The target is an acyl-CoA thioesterase from Roseitalea porphyridii, possibly a single domain of that protein. The binder, a nanobody, is modelled against a site centred on a helix near the target's C-terminus.

Target sequence: MPDAAPSPRSADFPHHVVERLRFGDTDQQGHINNAVFATLFESGRVAFLYDVDKGLPPAGSQFVIAQLTIRFLGEMRFPGEVIVASGVSRIGNSSVTLSQALFVGDACTATADSVIVLTDLESRRSTPLTASVRAHFEVLAIEA

Starting nanobody: EVQLVESGGGLVQAGGSLRLSCVASGIISNINGAAWYRQPPGNERDWVATISRRRTYYADSVKGRFTVSRDNAKNTLYLQMNSLEPEDTATYYCWDYLQKIWGQGTLVTVSS

In silico complex, binder last:
Amino acid sequence: MPDAAPSPRSADFPHHVVERLRFGDTDQQGHINNAVFATLFESGRVAFLYDVDKGLPPAGSQFVIAQLTIRFLGEMRFPGEVIVASGVSRIGNSSVTLSQALFVGDACTATADSVIVLTDLESRRSTPLTASVRAHFEVLAIEA
Amino acid sequence: EVQLVESGGGLVQAGGSLRLSCVASGIISNINGAAWYRQPPGNERDWVATISRRRTYYADSVKGRFTVSRDNAKNTLYLQMNSLEPEDTATYYCWDYLQKIWGQGTLVTVSS
Repeated sequence: MPDAAPSPRSADFPHHVVERLRFGDTDQQGHINNAVFATLFESGRVAFLYDVDKGLPPAGSQFVIAQLTIRFLGEMRFPGEVIVASGVSRIGNSSVTLSQALFVGDACTATADSVIVLTDLESRRSTPLTASVRAHFEVLAIEA
Repeated sequence: EVQLVESGGGLVQAGGSLRLSCVASGIISNINGAAWYRQPPGNERDWVATISRRRTYYADSVKGRFTVSRDNAKNTLYLQMNSLEPEDTATYYCWDYLQKIWGQGTLVTVSS
């Protein structure tokens, strides 16, 4: 039987955001609520996808999340900081797949995969990635 | 602290060539993802070219005339600009995607 893939390391990802864990995010047992993990991953995606100086998203378009899958690997507790690591795992014609992970210290506490689609604001249909957007995502790809 | 310093700009006649350099200083050991942008006088900053570990990307306006490259031993990014046109007049900036820093820019003026 093949073993499980090695746990991700923070250094495997090209993009990082630090978020503070909040007391209001905890459950009765003092652990960060599972729903908050999605919000933390969103913070990483926003920091990754939006940059006015780089034309992200391209004028007249927006990035729309089509799918988010989270694997919960460990608990997190207030107080503390979490690193939201992000990178591109696939670049499609009109979409990008992101792989993300949460780190408390060196411990990976969750992973996520998401599919993001570039969508035209007027037609509300997917639209092809521009050359500059493709270049942006290629540089931020997760590579071996 | 990491800094990017562009050089090689100047005045050139239309049809001429220039080679721009962008040197990364500080703790950076490699430039694994970087780009050239340009800001024409009175205009917004426009993307020109990007280099990743394996690939290069170019804006349509510069394809076939400009070549981006790098020398990782020198932590230097290059932009070879051939067949320059007056419309290429701009301040050229380098950008490091991972460190999210800009250089200070180098002016290129293409006279007709």

Numbering is sequential along each chain and follows no antibody scheme. Every structure, and every gain, loss or tie reported here, is a computed estimate rather than a measurement.

On the target, the helix spans A131 to L140 and is flanked by loop residues P14, D53, K54 and E143 and strand residue H15. The starting binder covers it with framework W47, with T50, S52, R55 and Y57 of CDR2, and with Y97 of CDR3. Binder R53 forms a salt bridge with target E143, while binder Y37, W95 and W102 pack against target K54. All edits are to the binder and are compared with the parent sequence, the best design at that point.

## Round 1

The binder bearing T50P and Y58N is predicted to stick to the target far worse than the parent sequence. In the parent's CDR2, T50 rests on target A135 and Y58 has no steady contact. The variant cannot be placed with confidence. Proline removes a backbone NH and may distort the strand, but either edit could be responsible.

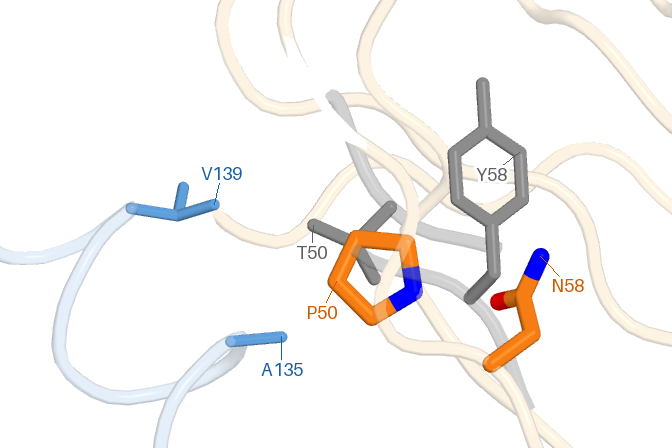
T50P and Y58N near target A135 and V139, with the variant laid onto the earlier pose; old side chains are gray, new ones orange and target residues blue. Dashes in these pictures mark polar contacts in a single prediction; a bond that most other predictions lack is treated as absent in the text.

## Round 2

In silico, T50E with Y58K should lower affinity sharply. No reliable pose emerges. Glutamate would put a charge against the methyl group of target A135, a plausible penalty, although the simultaneous loss of the ring at binder position 58 may also matter.

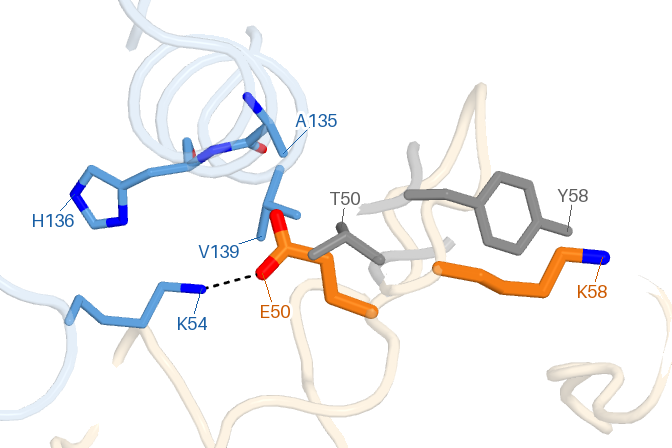
T50E and Y58K with target K54, A135, H136 and V139.

## Round 3

Think of G33V, R54K, Y97F and L98V together as a large predicted downgrade to binding. In the parent, Y97 lies against target H136 and V139, while G33 (CDR1), R54 (CDR2) and L98 (CDR3) only graze the target. Added bulk at 33 or the missing hydroxyl at 97 might be costly, but the variant's placement is too uncertain to tell.

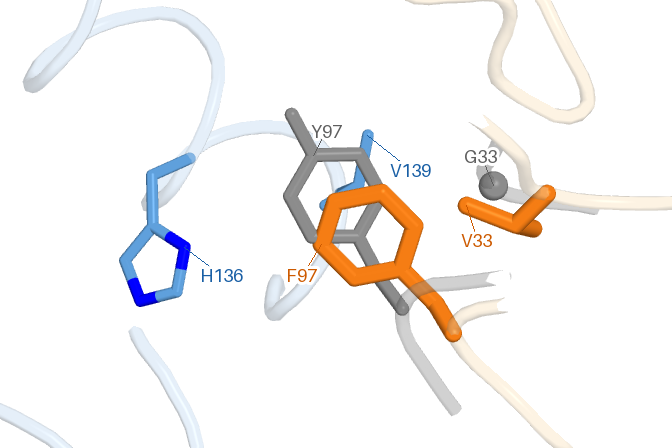
Y97F and G33V with target H136 and V139.

## Round 4

The variant with T50L, R53N, W95Y and Y97W should, by prediction, bind far less tightly than the parent sequence. It has no dependable pose. The edits resize the side chains facing target A135, K54, H136 and V139, and asparagine lacks the charge that pairs with target E143, so several causes are possible.

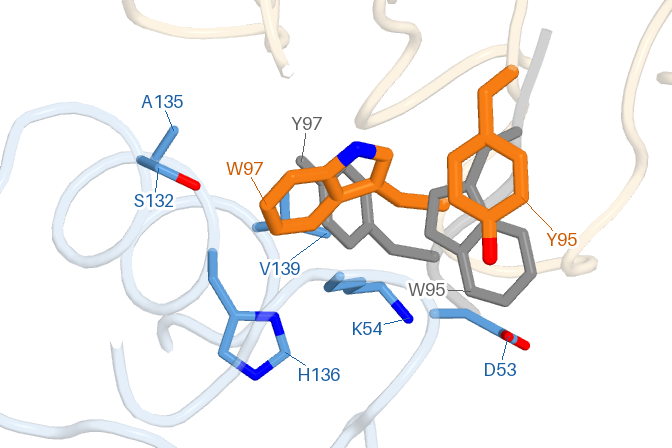
Y97W and W95Y with target D53, K54, S132, A135, H136 and V139.

## Round 5

Taken as a pair, I28T and Y57F are expected to make the binder hold the target more tightly than the parent sequence. Position 28, in CDR1, has no steady contact before or after. F57 packs against target A135 and E138 just as the tyrosine does, so the hydroxyl appears dispensable. A less polar ring may sit more comfortably there, but the unchanged contacts do not explain the gain. Both edits enter the parent sequence.

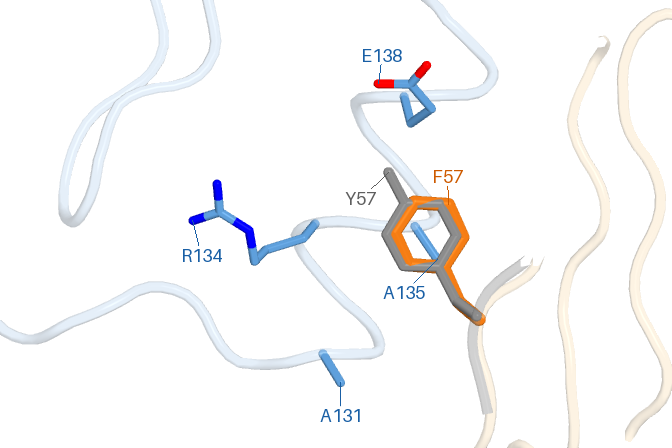
Y57F with target A131, R134, A135 and E138.

## Round 6

Binding-wise, the S52T and R53K variant is predicted to be about unchanged. T52 keeps the serine's contact with target V139 and adds packing and a hydrogen bond with target E138, which binder R55 now engages through packing and a salt bridge. K53 preserves the salt bridge to target E143 but loses the arginine's packing. The extra contacts bring no clear benefit, and the pair is not adopted here.

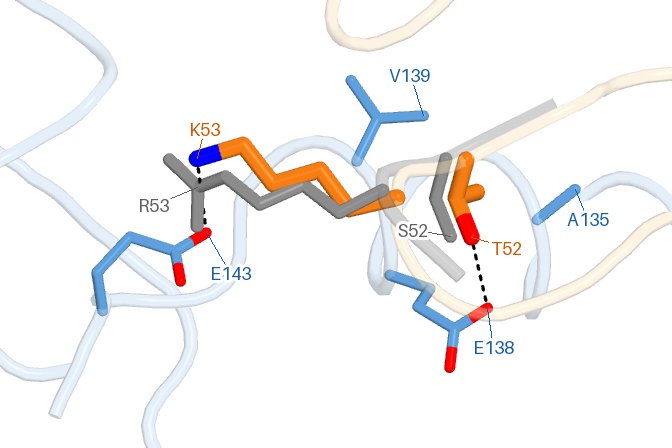
S52T and R53K with target A135, E138, V139 and E143.

## Round 7

The binder bearing G33L, R55T, Y58G and L98R is predicted to stick far worse than the parent sequence. The original residues only brush target V139, E138, A131 and P14, respectively, yet the variant finds no convincing pose. Losing the positive charge near target E138, or gaining one by the nonpolar target P14, could contribute.

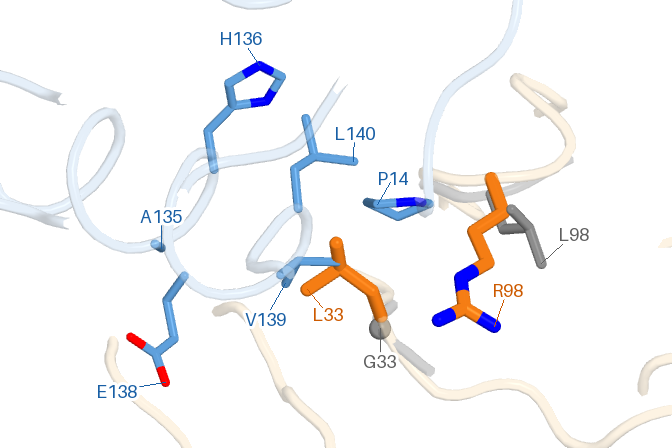
G33L and L98R near target P14, H136, E138, V139 and L140, with the variant laid onto the earlier pose.

## Round 8

In silico, T50S, R55Y, Y97H and L98M together should lower affinity greatly. The pose is again unresolved. Serine and histidine offer less nonpolar surface to target A135 and V139 than the residues they replace, and tyrosine cannot form a salt bridge with target E138. None of these effects is isolated.

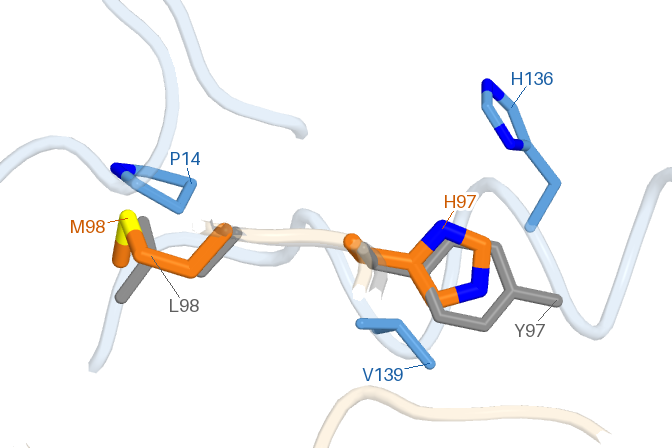
Y97H and L98M near target P14, H136 and V139, with the variant laid onto the earlier pose.

## Round 9

Think of T56I with L98F as neutral for predicted binding. Position 56, in CDR2, makes no steady contact as either residue. Where L98 skims target P14, the larger F98 packs against both P14 and V139. This nonpolar patch seems to accept a ring without rewarding it, and the parent sequence is retained.

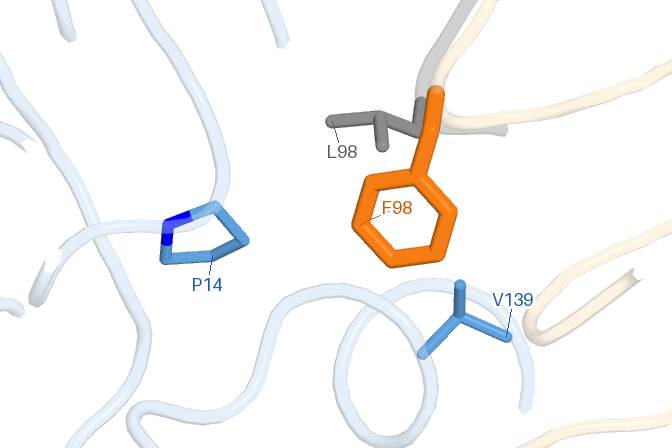
L98F with target P14 and V139.

## Round 10

The variant with T50N, I51V, S52N and Y97R should bind much less tightly than the parent sequence in the model. It cannot be positioned reliably. In the parent, T50 meets target A135, and the other edited residues all lie on or near target V139. Amides and a charged arginine are probably poor partners for this nonpolar stretch.

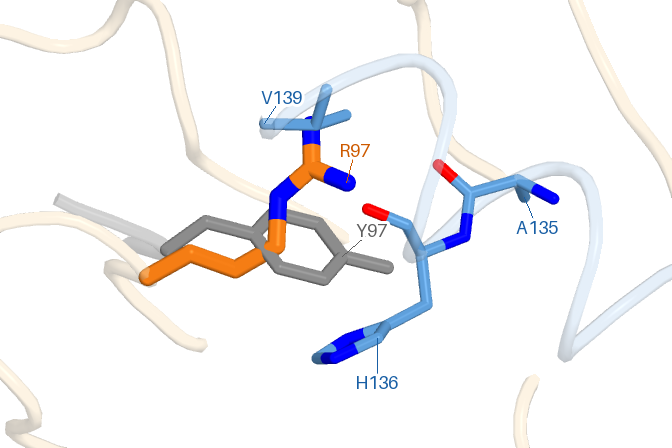
Y97R near target A135, H136 and V139, with the variant laid onto the earlier pose.

## Round 11

Taken together, I31L, S52T, R53K and R54K are predicted to give tighter binding than the parent sequence. As in round 6, T52 packs against and hydrogen-bonds to target E138, R55 pairs with the same glutamate, and K53 bridges to target E143. In addition, binder L98 settles onto target V139. L31, in CDR1, has no steady contact, and the binder's new K54 only grazes target E138.

Since S52T and R53K are neutral by themselves, the gain appears to need I31L, R54K or both, perhaps through an effect on loop shape. All four edits join the parent sequence, in which binder F57 also reaches target R134 and binder K100 hydrogen-bonds to target H15.

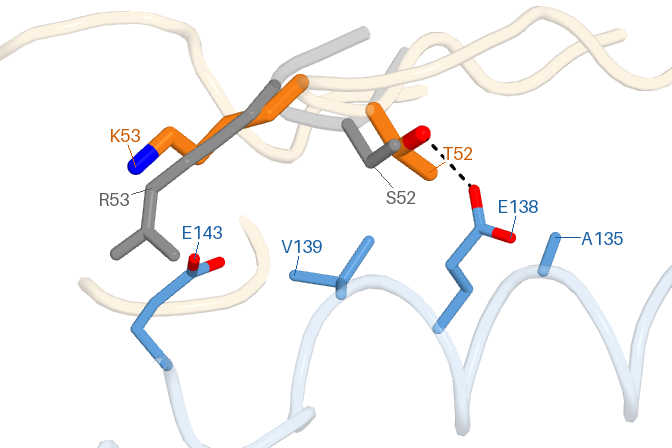
S52T and R53K with target A135, E138, V139 and E143.

## Round 12

Binding-wise, the G33K and Y97I variant is predicted to be severely impaired. No trustworthy pose is found. Lysine brings a long, charged side chain next to target V139, and isoleucine removes the ring that covers target H136 and V139. Either might disrupt the fit.

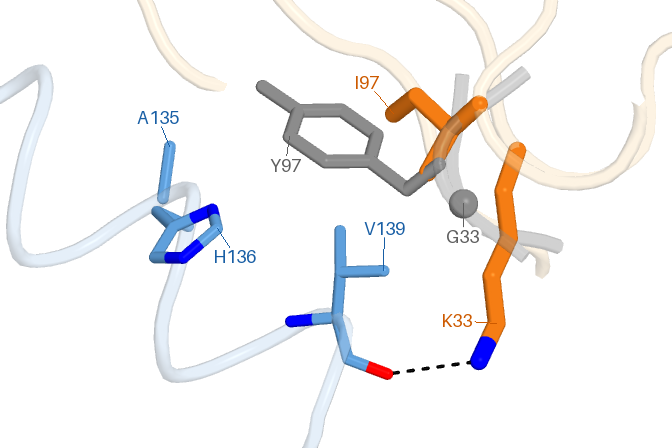
Y97I and G33K with target A135, H136 and V139.

## Round 13

The binder bearing R55Y, F57I, Y58V and L98H is predicted to stick far worse than the parent sequence. Y55 trades the salt bridge with target E138 for a hydrogen bond. I57 keeps target A135 but no longer reaches R134 or E138, while V58 and H98 lack steady contacts. Binder T52 also lets go of target E138, and binder K100 of target H15. Binder W47 gains target A135, which evidently does not offset this broad loss.

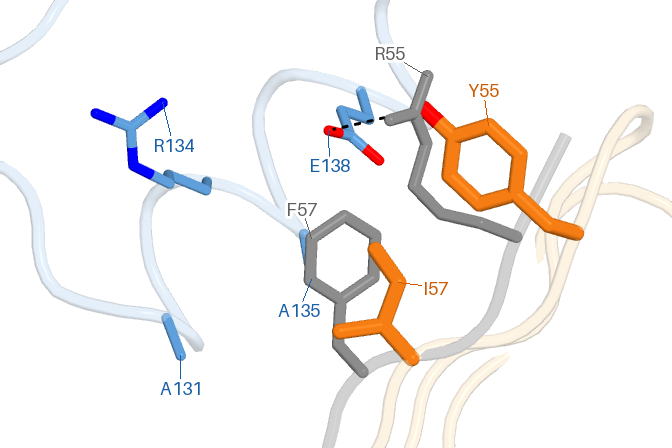
F57I and R55Y with target A131, R134, A135 and E138.

## Round 14

In silico, T50S, F57Y, Y58F and L98F together should lower affinity. S50, lacking threonine's methyl group, retains only a light touch on target A135. F58 and F98 contact what their predecessors do. Y57 adds packing on target A131 and a hydrogen bond to target E138, and binder K54 also packs against that glutamate. The decline despite added contacts may reflect looser packing at 50 or, consistent with round 5, a preference for phenylalanine at 57.

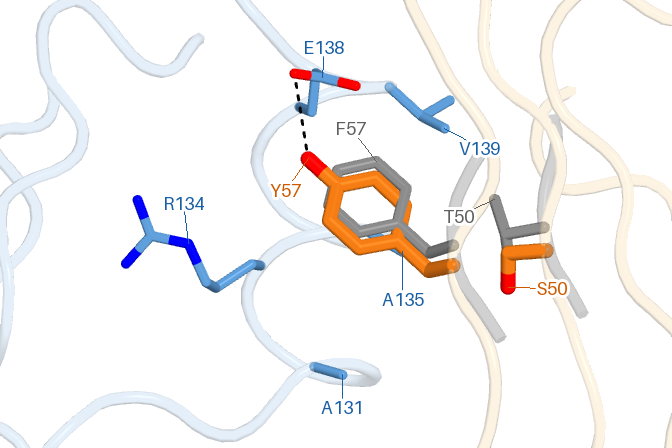
F57Y and T50S with target A131, R134, A135, E138 and V139.

## Round 15

Think of G33I with L98T as a major downgrade to predicted binding. I33 packs against target V139, while the shorter T98 loses it. In CDR2, T52 gives up its hydrogen bond to target E138, R55 its packing there, and F57 its contact with target R134, although W47 gains target A135. A side chain at 33 may nudge the binder out of its seat on the helix.

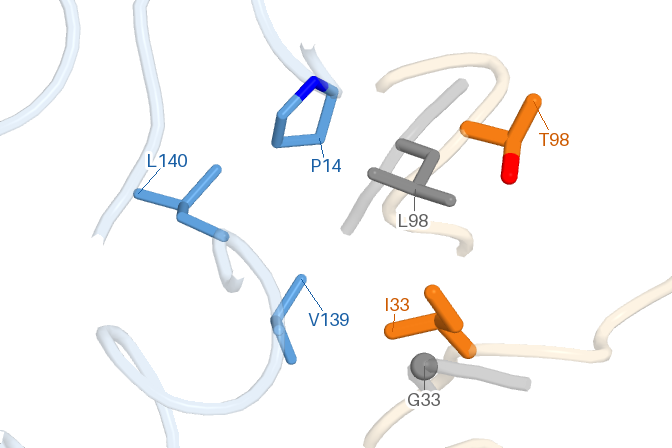
L98T and G33I with target P14, V139 and L140.

## Round 16

The variant with T52V, R55K, Y58W and Y97W should, by prediction, bind far less tightly than the parent sequence. V52 packs as threonine does but has no hydroxyl to bond with target E138, and binder L98 slips off target V139. K55 keeps the salt bridge to target E138, W58 still grazes target A131, and W97 still covers target H136 and V139. These modest changes do not fully account for so large a drop.

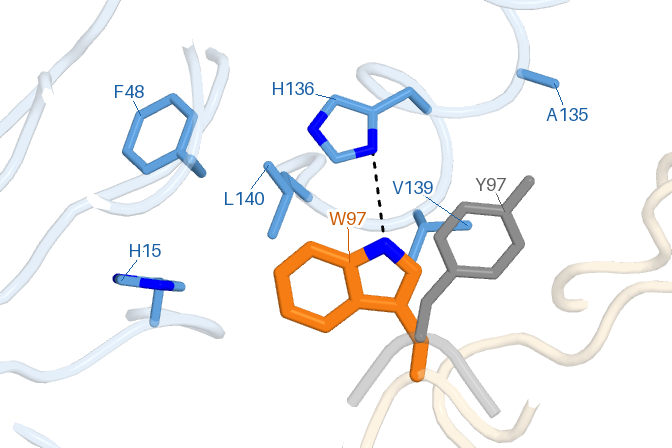
Y97W with target H15, F48, A135, H136, V139 and L140.

## Round 17

Taken as a pair, G33W and K100H are expected to bind the target far less tightly than the parent sequence. The binder shifts, plausibly to accommodate W33, which packs against target F13, P14 and E143. H100, in CDR3, keeps the hydrogen bond to target H15, packs against it and bonds to the backbone of target H16. However, binder W47 leaves target A131 and S132, binder T50 slides from target A135 to V139, and binder K53 approaches the like-charged target R9. The new contacts seem not to repay the displacement.

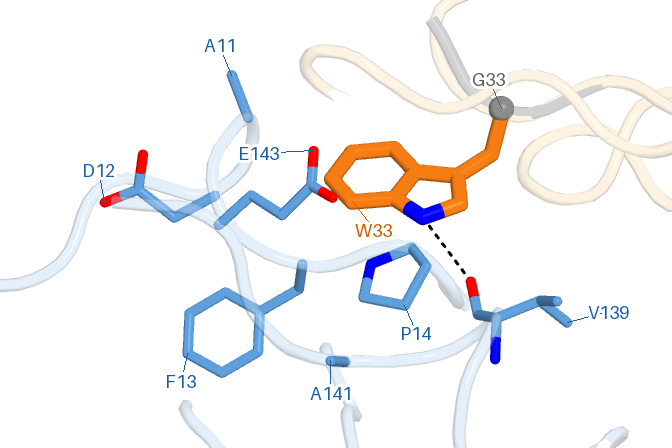
G33W with target F13, P14, V139 and E143, with the old binder laid onto the new pose.

## Round 18

Binding-wise, the variant with G33S, K53R, K54R and Y58L is predicted to be heavily impaired. Binder R53 has no steady contact, while binder R54 takes over the salt bridge to target E143 and also pairs with E138. L58 still only brushes target A131. S33 packs against target V139, but binder L98 loses that residue, Y97 loses target H136, and T52 loses its hydrogen bond to target E138. The pattern resembles round 15 and suggests that even a small side chain at 33 may unsettle its neighbours.

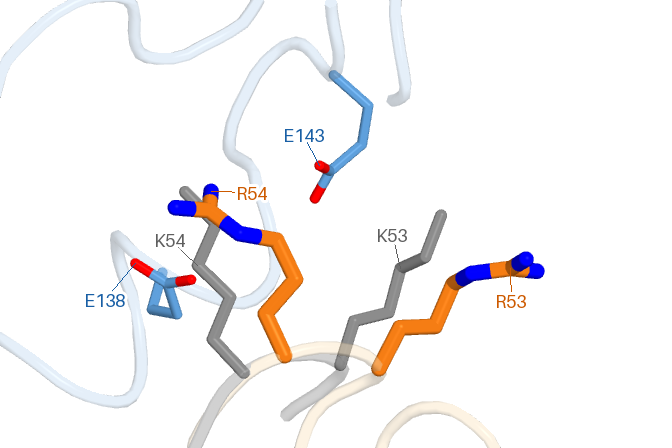
K54R and K53R with target E138 and E143.

## Final design and site preferences

The best design overall comes from round 11 and carries I28T, I31L, S52T, R53K, R54K and Y57F. It is predicted to bind far better than the starting nanobody, with moderate confidence in the modelled interface.

Final sequence: EVQLVESGGGLVQAGGSLRLSCVASGITSNLNGAAWYRQPPGNERDWVATITKKRTFYADSVKGRFTVSRDNAKNTLYLQMNSLEPEDTATYYCWDYLQKIWGQGTLVTVSS

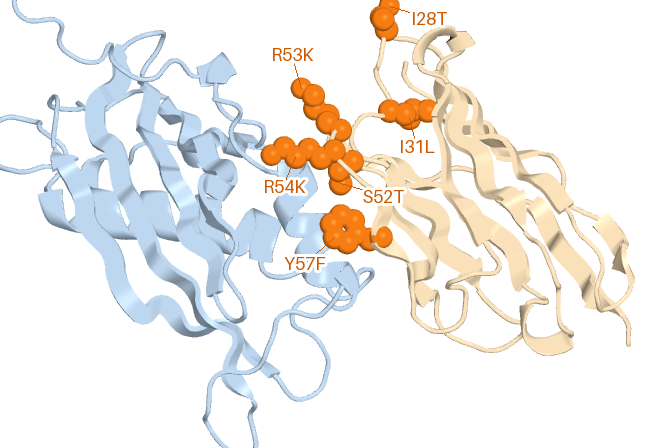
The final complex, with the target pale blue, the binder pale orange and side chains that differ from the start shown as orange spheres.

The predictions favor close, largely nonpolar coverage of the target helix. The binder supplies W47 on target A131 and S132, a compact T50 on A135, an aromatic F57 across R134, A135 and E138, and Y97 on H136 and V139. Binder position 98 takes leucine or phenylalanine beside target V139. Around the helix, binder Y37, W95 and W102 pack against target K54, and binder K100 hydrogen-bonds to target H15.

For the target's acidic edge, the predictions favor a small hydroxyl-bearing residue at binder position 52 and arginine at 55, both facing E138, with a positive side chain at 53 for E143.

They disfavor giving binder G33 a side chain or replacing T50, R55, Y58 or Y97. Every variant that does so fares worse, though each carries other edits too, so no single position is proven essential. Extra contacts are not enough in these models, especially when they come at the expense of the fit along the helix.